Minibinder variants against a DUF3168 domain-containing protein from Lactobacillaceae

Target sequence: MTLSEWYEDAQAQLTADGLNPVFVQPDVKSTLPLVFVNVHVDSDMSSKTGTLSSVGQQVDIYDSIDTPPAEWEDFVRKVKWSLSKVTRWQSLTASNSIDTSMGDSTPLRRCMLIITLEGDY

Starting binder sequence: SIEFERQERIQDDTLLIYVALEGKGYILANVILDKKGRPIKVNYSIAEEEDMERLTRFFEETAREYVRENN

The two are predicted to dock like this:
Amino acid sequence: MTLSEWYEDAQAQLTADGLNPVFVQPDVKSTLPLVFVNVHVDSDMSSKTGTLSSVGQQVDIYDSIDTPPAEWEDFVRKVKWSLSKVTRWQSLTASNSIDTSMGDSTPLRRCMLIITLEGDY
Amino acid sequence: SIEFERQERIQDDTLLIYVALEGKGYILANVILDKKGRPIKVNYSIAEEEDMERLTRFFEETAREYVRENN
Repeated sequence: MTLSEWYEDAQAQLTADGLNPVFVQPDVKSTLPLVFVNVHVDSDMSSKTGTLSSVGQQVDIYDSIDTPPAEWEDFVRKVKWSLSKVTRWQSLTASNSIDTSMGDSTPLRRCMLIITLEGDY
Repeated sequence: SIEFERQERIQDDTLLIYVALEGKGYILANVILDKKGRPIKVNYSIAEEEDMERLTRFFEETAREYVRENN
């Protein structure tokens, strides 16, 4: 699966699951909750048996700080499940924080996902 | 304890499984199957867990049960 195919499939899967994917930097007018499909990072894995690529795809999940914690956790779980259906990942990590960088310093719930994909991306 | 939540076959050789771990939250894994449907690898969404061996066995047995029921 190419990286271009991954982006197309991720958009389709997140949309079908009702999860509000966006592919450009969101701002204060953006509808929450949202799933920002962010940049990828190529990493050169020290070659073990040939040429392998590892792609760290960043996905940022945002919602209002006023969203009850249980609803927030449920949304995050749905996003993880949806993205896991797109392709088999090698690892998935999540980091929760409160984000104040979105335009007007309004605090938001943020979950940063790093999805490690391996192969010809 | 470990509570099964959901599973789905996402590729010919991969089963996606979600479980709740009492006191620790939810764990997502994909299980890679061989051509006979036997689990050969488990990839986790969690990097550090004291019960990794127990979790691996749980995910492997869950995958085996799926294969038996869907043959």

All structures and outcomes described here are computed predictions, and no binding was measured.

1. Changing binder Tyr18 to Glu gives a large predicted gain over the starting design. The tyrosine, on strand 2, rests against target Arg77 and Trp81. Glutamate keeps both contacts and adds a salt bridge to Arg77, as does binder Glu5. Pairing this arginine with acids probably explains the gain, even though binder Arg6 now brings a like charge near it. The mutant becomes the parent, the best design so far, on which later replacements are made and against which they are judged.

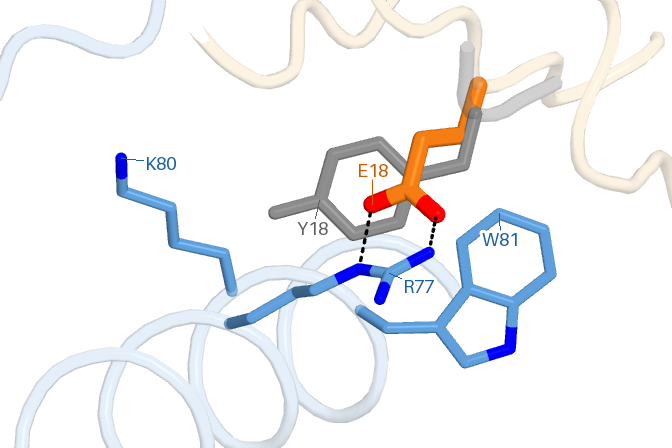
Tyr18 to Glu beside target Arg77, Lys80 and Trp81, with the old side chain in gray, the new one in orange and target residues in blue. Here and below, any dashes link polar atoms that lie close in one sampled model; a bond that most other predictions lack is treated as absent in the text.

2. With Glu8 to Arg and Asn30 to Leu, the mutant is expected to be a much weaker binder. In the parent, Glu8 lies against target Trp81 and Lys85, while Asn30 touches target Arg88 and Trp89 and hydrogen bonds to the Trp89 backbone. The mutant cannot be placed reliably on the target, so its contacts are unknown. Arginine could repel Lys85, and a leucine side chain cannot hydrogen bond, so either replacement may be responsible. Neither is kept.

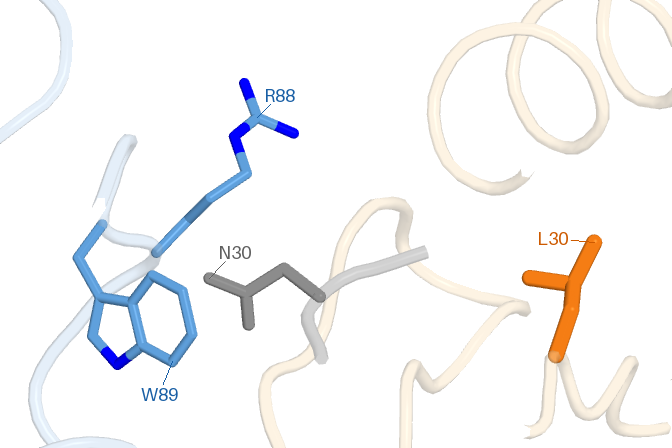
Asn30 to Leu near target Arg88 and Trp89, with the mutant overlaid on the parent's pose.

3. Ala29 to Ser brings a large predicted loss and is dropped. The alanine, on strand 3, only grazes target Trp89, and the serine has no consistent contact with the target. Elsewhere, binder Glu5 loses its salt bridge to target Arg77, Glu8 its contact with target Lys85, and Gln11 its hydrogen bond to target Thr87. The local contacts do not explain this, though a polar group here may disturb how the binder's sheet sits.

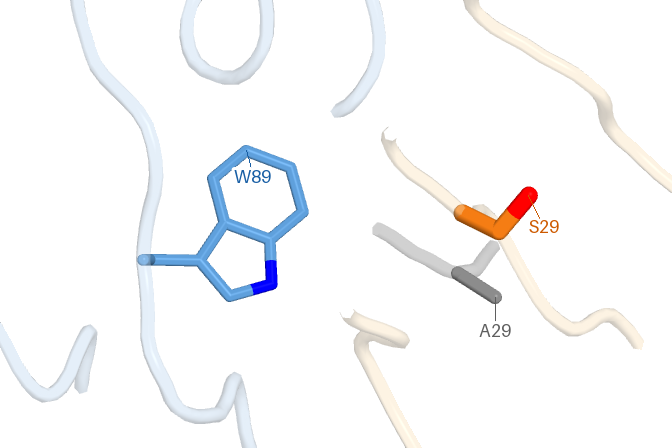
Ala29 to Ser, shown with target Trp89.

4. Glu8 to Trp leaves predicted binding about the same. On strand 1, the indole meets target Trp81 and Lys85, as the glutamate does. Nearby contacts rearrange: binder Ile10 moves from target Lys85 to Thr87, binder Leu16 picks up Lys85, and binder Gln11 loses its hydrogen bonds to target Thr87 and the Arg88 backbone. Position 8 does not appear to require an acid, but the parent keeps Glu8.

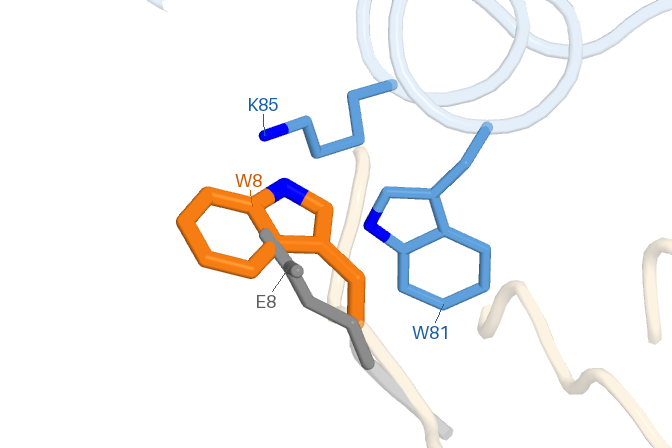
Glu8 to Trp next to target Trp81 and Lys85.

5. A large predicted loss follows when Thr14 to Asn is combined with Leu28 to Asn. Asn14 still touches target Arg88 but lacks the threonine's hydrogen bond to it. Leu28, on strand 3, spans target Lys80, Trp81 and Trp89, whereas Asn28 reaches only Trp89. Binder Gln11 also loses its hydrogen bonds. A small amide is probably a poor cover for the target's tryptophan rings, although its effect cannot be separated from that of Asn14. The parent stands.

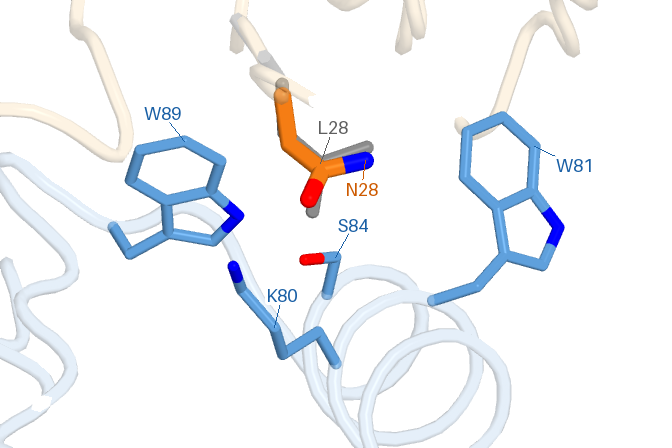
Leu28 to Asn among target Lys80, Trp81, Ser84 and Trp89.

6. The mutant carrying Arg6 to Trp and Leu16 to Gln is expected to bind far more weakly and is set aside. In the parent, Arg6 leans on target Trp81, close to the like charge of target Arg77, and Leu16 covers target Trp81 and Ser84. No dependable model of the mutant complex emerges. Any relief from removing the repulsion seems to be outweighed, perhaps by the bulk of Trp6 or by a polar glutamine where leucine met an aromatic ring.

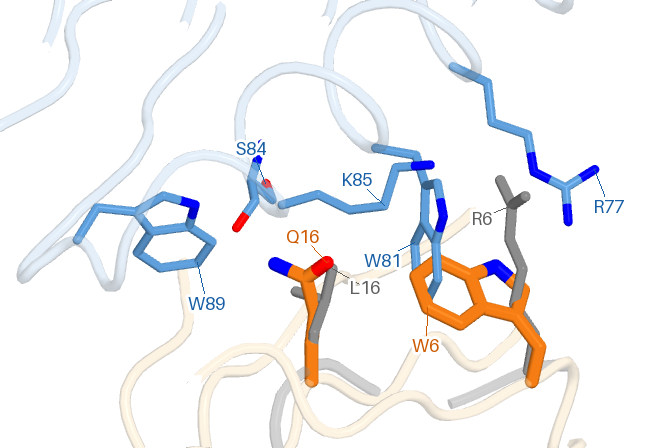
Arg6 to Trp and Leu16 to Gln, overlaid on the parent's pose, with target Arg77, Trp81, Ser84, Lys85 and Trp89.

7. Ser45 to Leu makes no appreciable difference to predicted binding. This loop serine touches target Leu92, and the leucine touches target Thr93 instead. Binder Asn30 no longer rests against target Trp89, and binder Asn43 loses its hydrogen bond to that residue's backbone. The larger hydrophobic side chain seems only to trade contacts, and Ser45 stays.

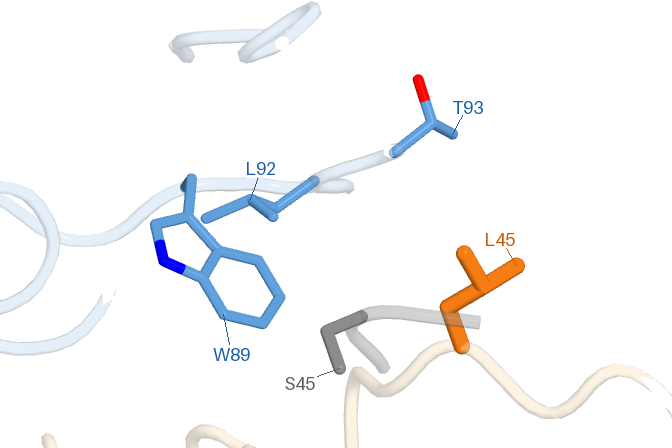
Ser45 to Leu alongside target Trp89, Leu92 and Thr93.

8. Together, Arg6 to Val and Glu18 to Trp produce a large predicted loss. Val6 keeps the contact with target Trp81 and removes a positive charge near target Arg77. Trp18 lies against Arg77 and Trp81 but cannot form the glutamate's salt bridge, and the bridge from binder Glu5 disappears too, along with hydrogen bonds from binder Gln11 and Asn43 to the target backbone. As in the first mutant, Arg77 seems better served by an acid at position 18 than by a ring, though Val6 may share the blame. Both replacements are discarded.

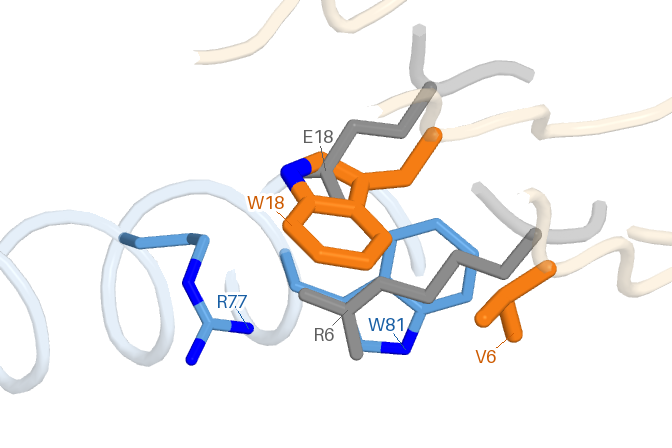
Arg6 to Val and Glu18 to Trp, with target Arg77 and Trp81.

9. With Leu28 to Tyr and Tyr44 to Ile, the mutant is expected to be a stronger binder. Tyr28 meets the same target residues as the leucine, Lys80, Trp81 and Trp89, but offers them a broader, aromatic face. On strand 4, Tyr44 only brushes target Trp89, Ser91 and Leu92, and Ile44 only Trp89. Binder Ile46 gains a backbone-to-backbone hydrogen bond with target Leu92 and a contact with Thr93, while binder Ile10 reaches target Arg88. Fuller packing at 28 or a closer approach allowed by the smaller residue at 44 could account for the gain. Both replacements pass into the new parent.

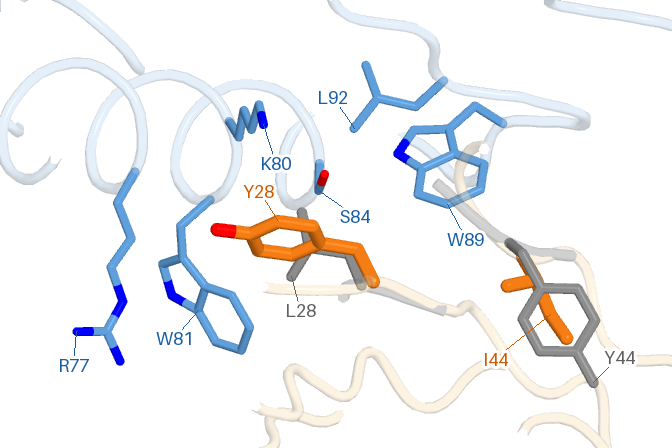
Leu28 to Tyr and Tyr44 to Ile, with target Arg77, Lys80, Trp81, Ser84, Trp89 and Leu92.

10. Ile46 to Glu yields a predicted gain and is carried forward. This loop residue retains its backbone hydrogen bond with target Leu92 and its contact with target Thr93, and the glutamate adds a hydrogen bond to the backbone of target Ala94. The likely advantage is that a carboxylate can accept a hydrogen bond from this target strand, which an isoleucine side chain cannot do.

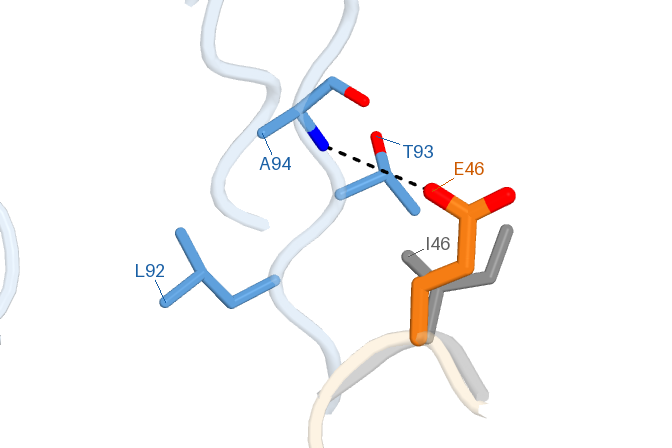
Ile46 to Glu beside target Leu92, Thr93 and Ala94.

11. Pairing Glu5 to Leu with Ile10 to Gln is expected to give a weaker binder. Leu5 hardly reaches target Arg77, so the Glu5 salt bridge is gone, and binder Tyr26 loses its hydrogen bond to the same arginine. Ile10 lies against target Lys85 and Arg88, while Gln10 touches target Thr87 and Arg88 and hydrogen bonds to the backbone of Ser84 and Thr87. Binder Gln11 loses its bond to the Arg88 backbone. The new hydrogen bonds apparently do not repay these losses, and the parent is unchanged.

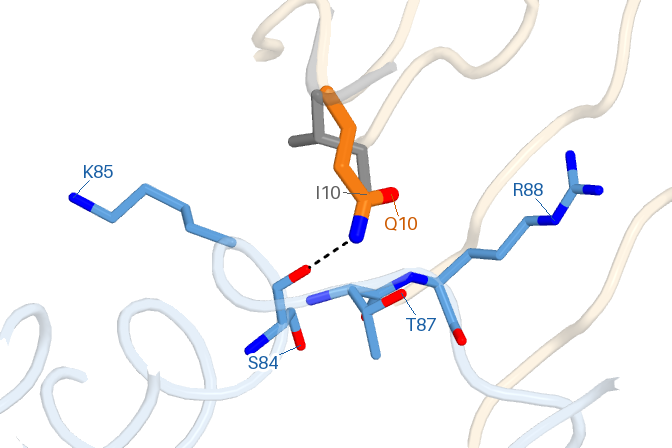
Ile10 to Gln near target Ser84, Lys85, Thr87 and Arg88.

12. Predicted binding is essentially unchanged by Ile17 to Val. Although this strand 2 position falls between the interface residues Leu16 and Glu18, either side chain makes only glancing contact with target Trp81. Neighbouring side chains in a strand point to opposite faces, so residue 17 probably faces away from the target, where a slightly smaller branched hydrophobe serves equally well. Ile17 is retained.

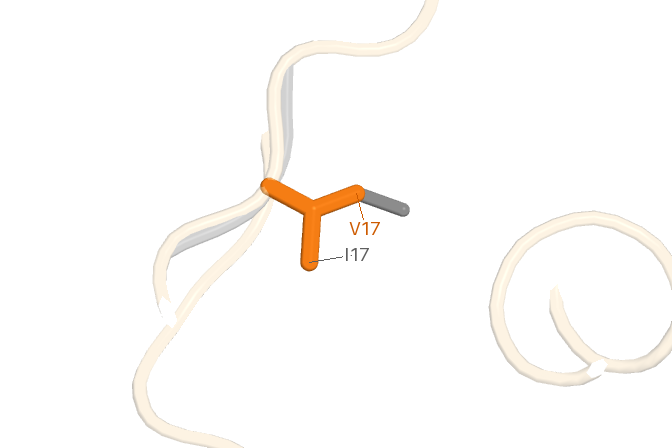
Ile17 to Val, with no target residue near enough to be drawn.

13. Ile17 to Arg results in a predicted loss and is not kept. Like the isoleucine, the arginine scarcely meets target Trp81. Binder Glu18 gains packing against target Arg77, and binder Gln11 loses its hydrogen bond to target Thr87. These shifts explain little. Since valine is tolerated, the binder's own fold may depend on a hydrophobic, strand-favoring residue here.

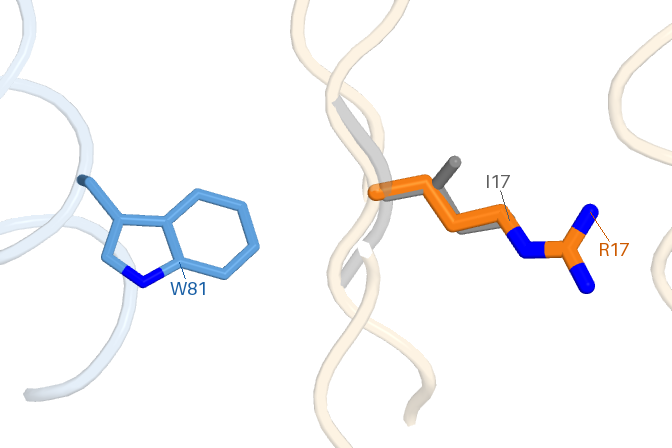
Ile17 to Arg, shown with target Trp81.

14. The Gln7 to Met mutant is expected to bind about as well as the parent. Both side chains, on strand 1, have only marginal contact with target Trp81, and no other contacts change. Exchanging an amide for a thioether probably matters little so far to the margin of the interface, and Gln7 stays.

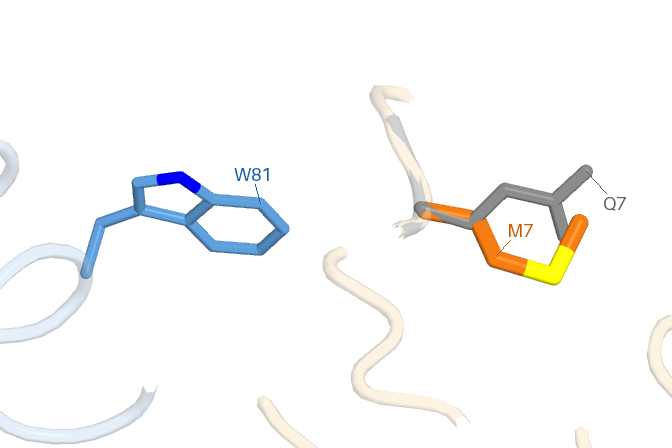
Gln7 to Met, shown with target Trp81.

15. Neither a gain nor a loss is predicted for Ile32 to Met. Each residue lies against target Arg88 from strand 3, which suggests that either hydrophobic shape can cover the arginine's long side chain. Binder Ile10 loses its packing with Arg88, and binder Asn30 its packing with target Trp89, at no evident cost. The parent keeps Ile32.

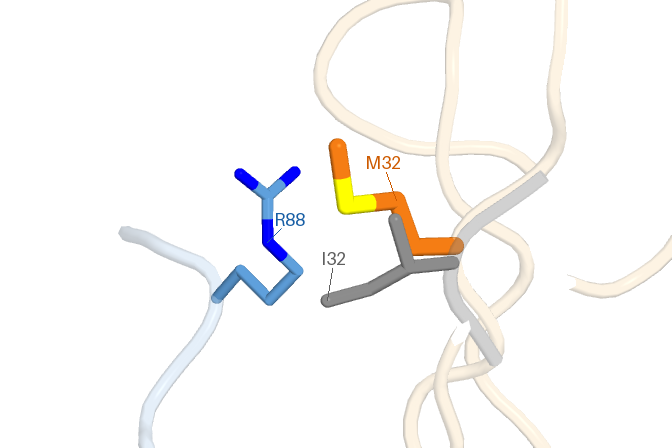
Ile32 to Met next to target Arg88.

16. Changing Leu16 to Tyr is expected to make a much weaker binder. The leucine sits against Trp81, Ser84 and Lys85 on the target helix. Tyrosine keeps Trp81 and Ser84, exchanges Lys85 for Trp89, and hydrogen bonds to target Ser84 and the Lys80 backbone. The contacts alone therefore do not explain the loss. The site may be too tight for the ring, or burying a hydroxyl may cost more than its bonds return. A preference for a compact nonpolar residue would also fit the earlier mutant containing Gln16. Leu16 remains.

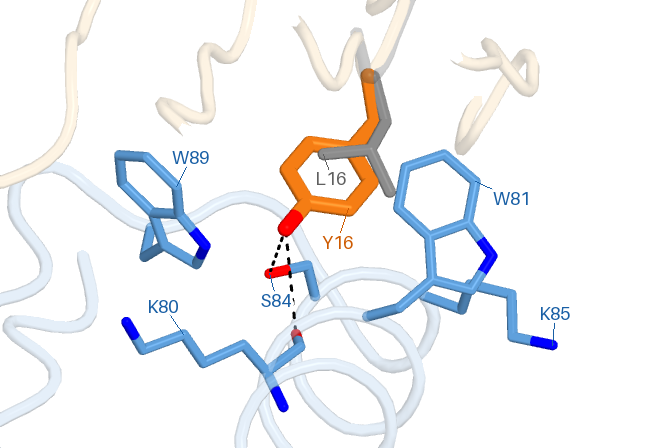
Leu16 to Tyr among target Lys80, Trp81, Ser84, Lys85 and Trp89.

17. Tyr28 to Trp, made together with Lys41 to Leu, leads to a predicted loss. Trp28 keeps the tyrosine's contacts with target Lys80, Trp81 and Trp89 and extends to Arg77. On strand 4, Lys41 hydrogen bonds to target Gln90, whereas Leu41 finds no lasting partner on the target. The missing bond, an oversized ring at 28, or both may be at fault, and neither replacement is adopted.

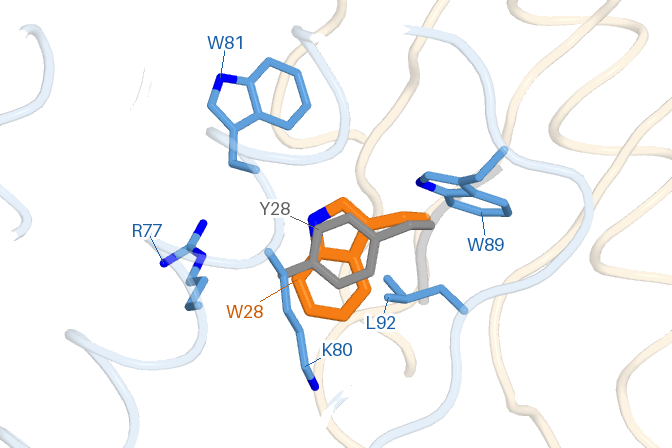
Tyr28 to Trp with target Arg77, Lys80, Trp81, Trp89 and Leu92.

18. Gln7 to Trp is predicted to be roughly neutral. Despite its size, the indole only skims target Trp81, as the glutamine does. Taken with the methionine mutant, this suggests that position 7 points away from the interface and has room for varied side chains. The parent is left as it is.

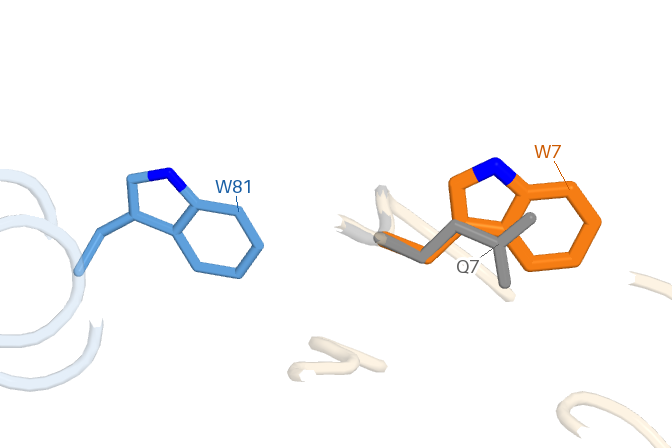
Gln7 to Trp, shown with target Trp81.

The best design of the series is mutant 10, which carries Tyr18 to Glu, Leu28 to Tyr, Tyr44 to Ile and Ile46 to Glu. It is expected to be a much stronger binder than the starting design, and its interface is modelled with confidence.

Final binder sequence: SIEFERQERIQDDTLLIEVALEGKGYIYANVILDKKGRPIKVNISEAEEEDMERLTRFFEETAREYVRENN

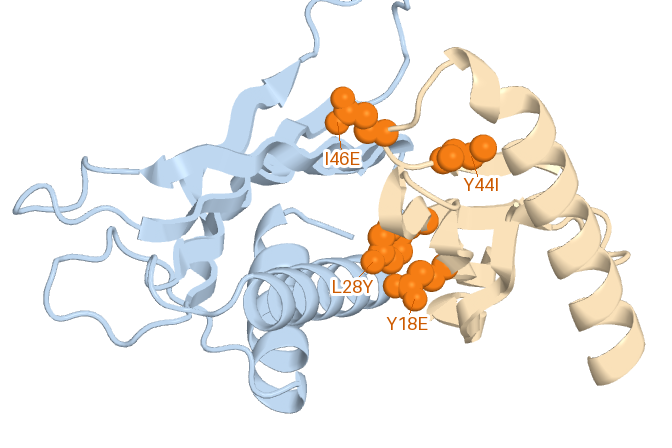
The whole final complex, with the target in pale blue, the binder in pale orange and the side chains that differ from the start as orange spheres.

Against this target, the predictions favor a binder sheet that covers target Trp81 and Trp89 with hydrophobic side chains and surrounds them with matched polar contacts. At the centre, they favor a compact aliphatic leucine at binder position 16 and a tyrosine at 28, although the gain with Tyr28 is seen only together with Ile44. Target Arg77 is best met by acids, above all binder Glu18, with Glu5 adding a salt bridge and Tyr26 a hydrogen bond.

Along the target loop from Thr87 to Trp89, the favored design places hydrogen bonding side chains at binder Gln11, Thr14, Asn30 and Asn43, and meets target Arg88 with an acid, Asp13, and the hydrophobic Ile10 and Ile32. On the adjoining target strand, binder Lys41 bonds to Gln90, and binder Glu46 engages the backbone at Leu92 and Ala94.

The predictions disfavor tyrosine at binder position 16, an aromatic ring in place of Glu18, and serine at 29 or arginine at 17, even though these last positions hardly meet the target. Mutants that put amides at 16 or 28, or remove polar contacts at 5, 14, 30 or 41, also show predicted losses, but each carries a second replacement. Larger hydrophobic residues at 7, 8 and 45, and methionine at 32, are tolerated without any predicted gain.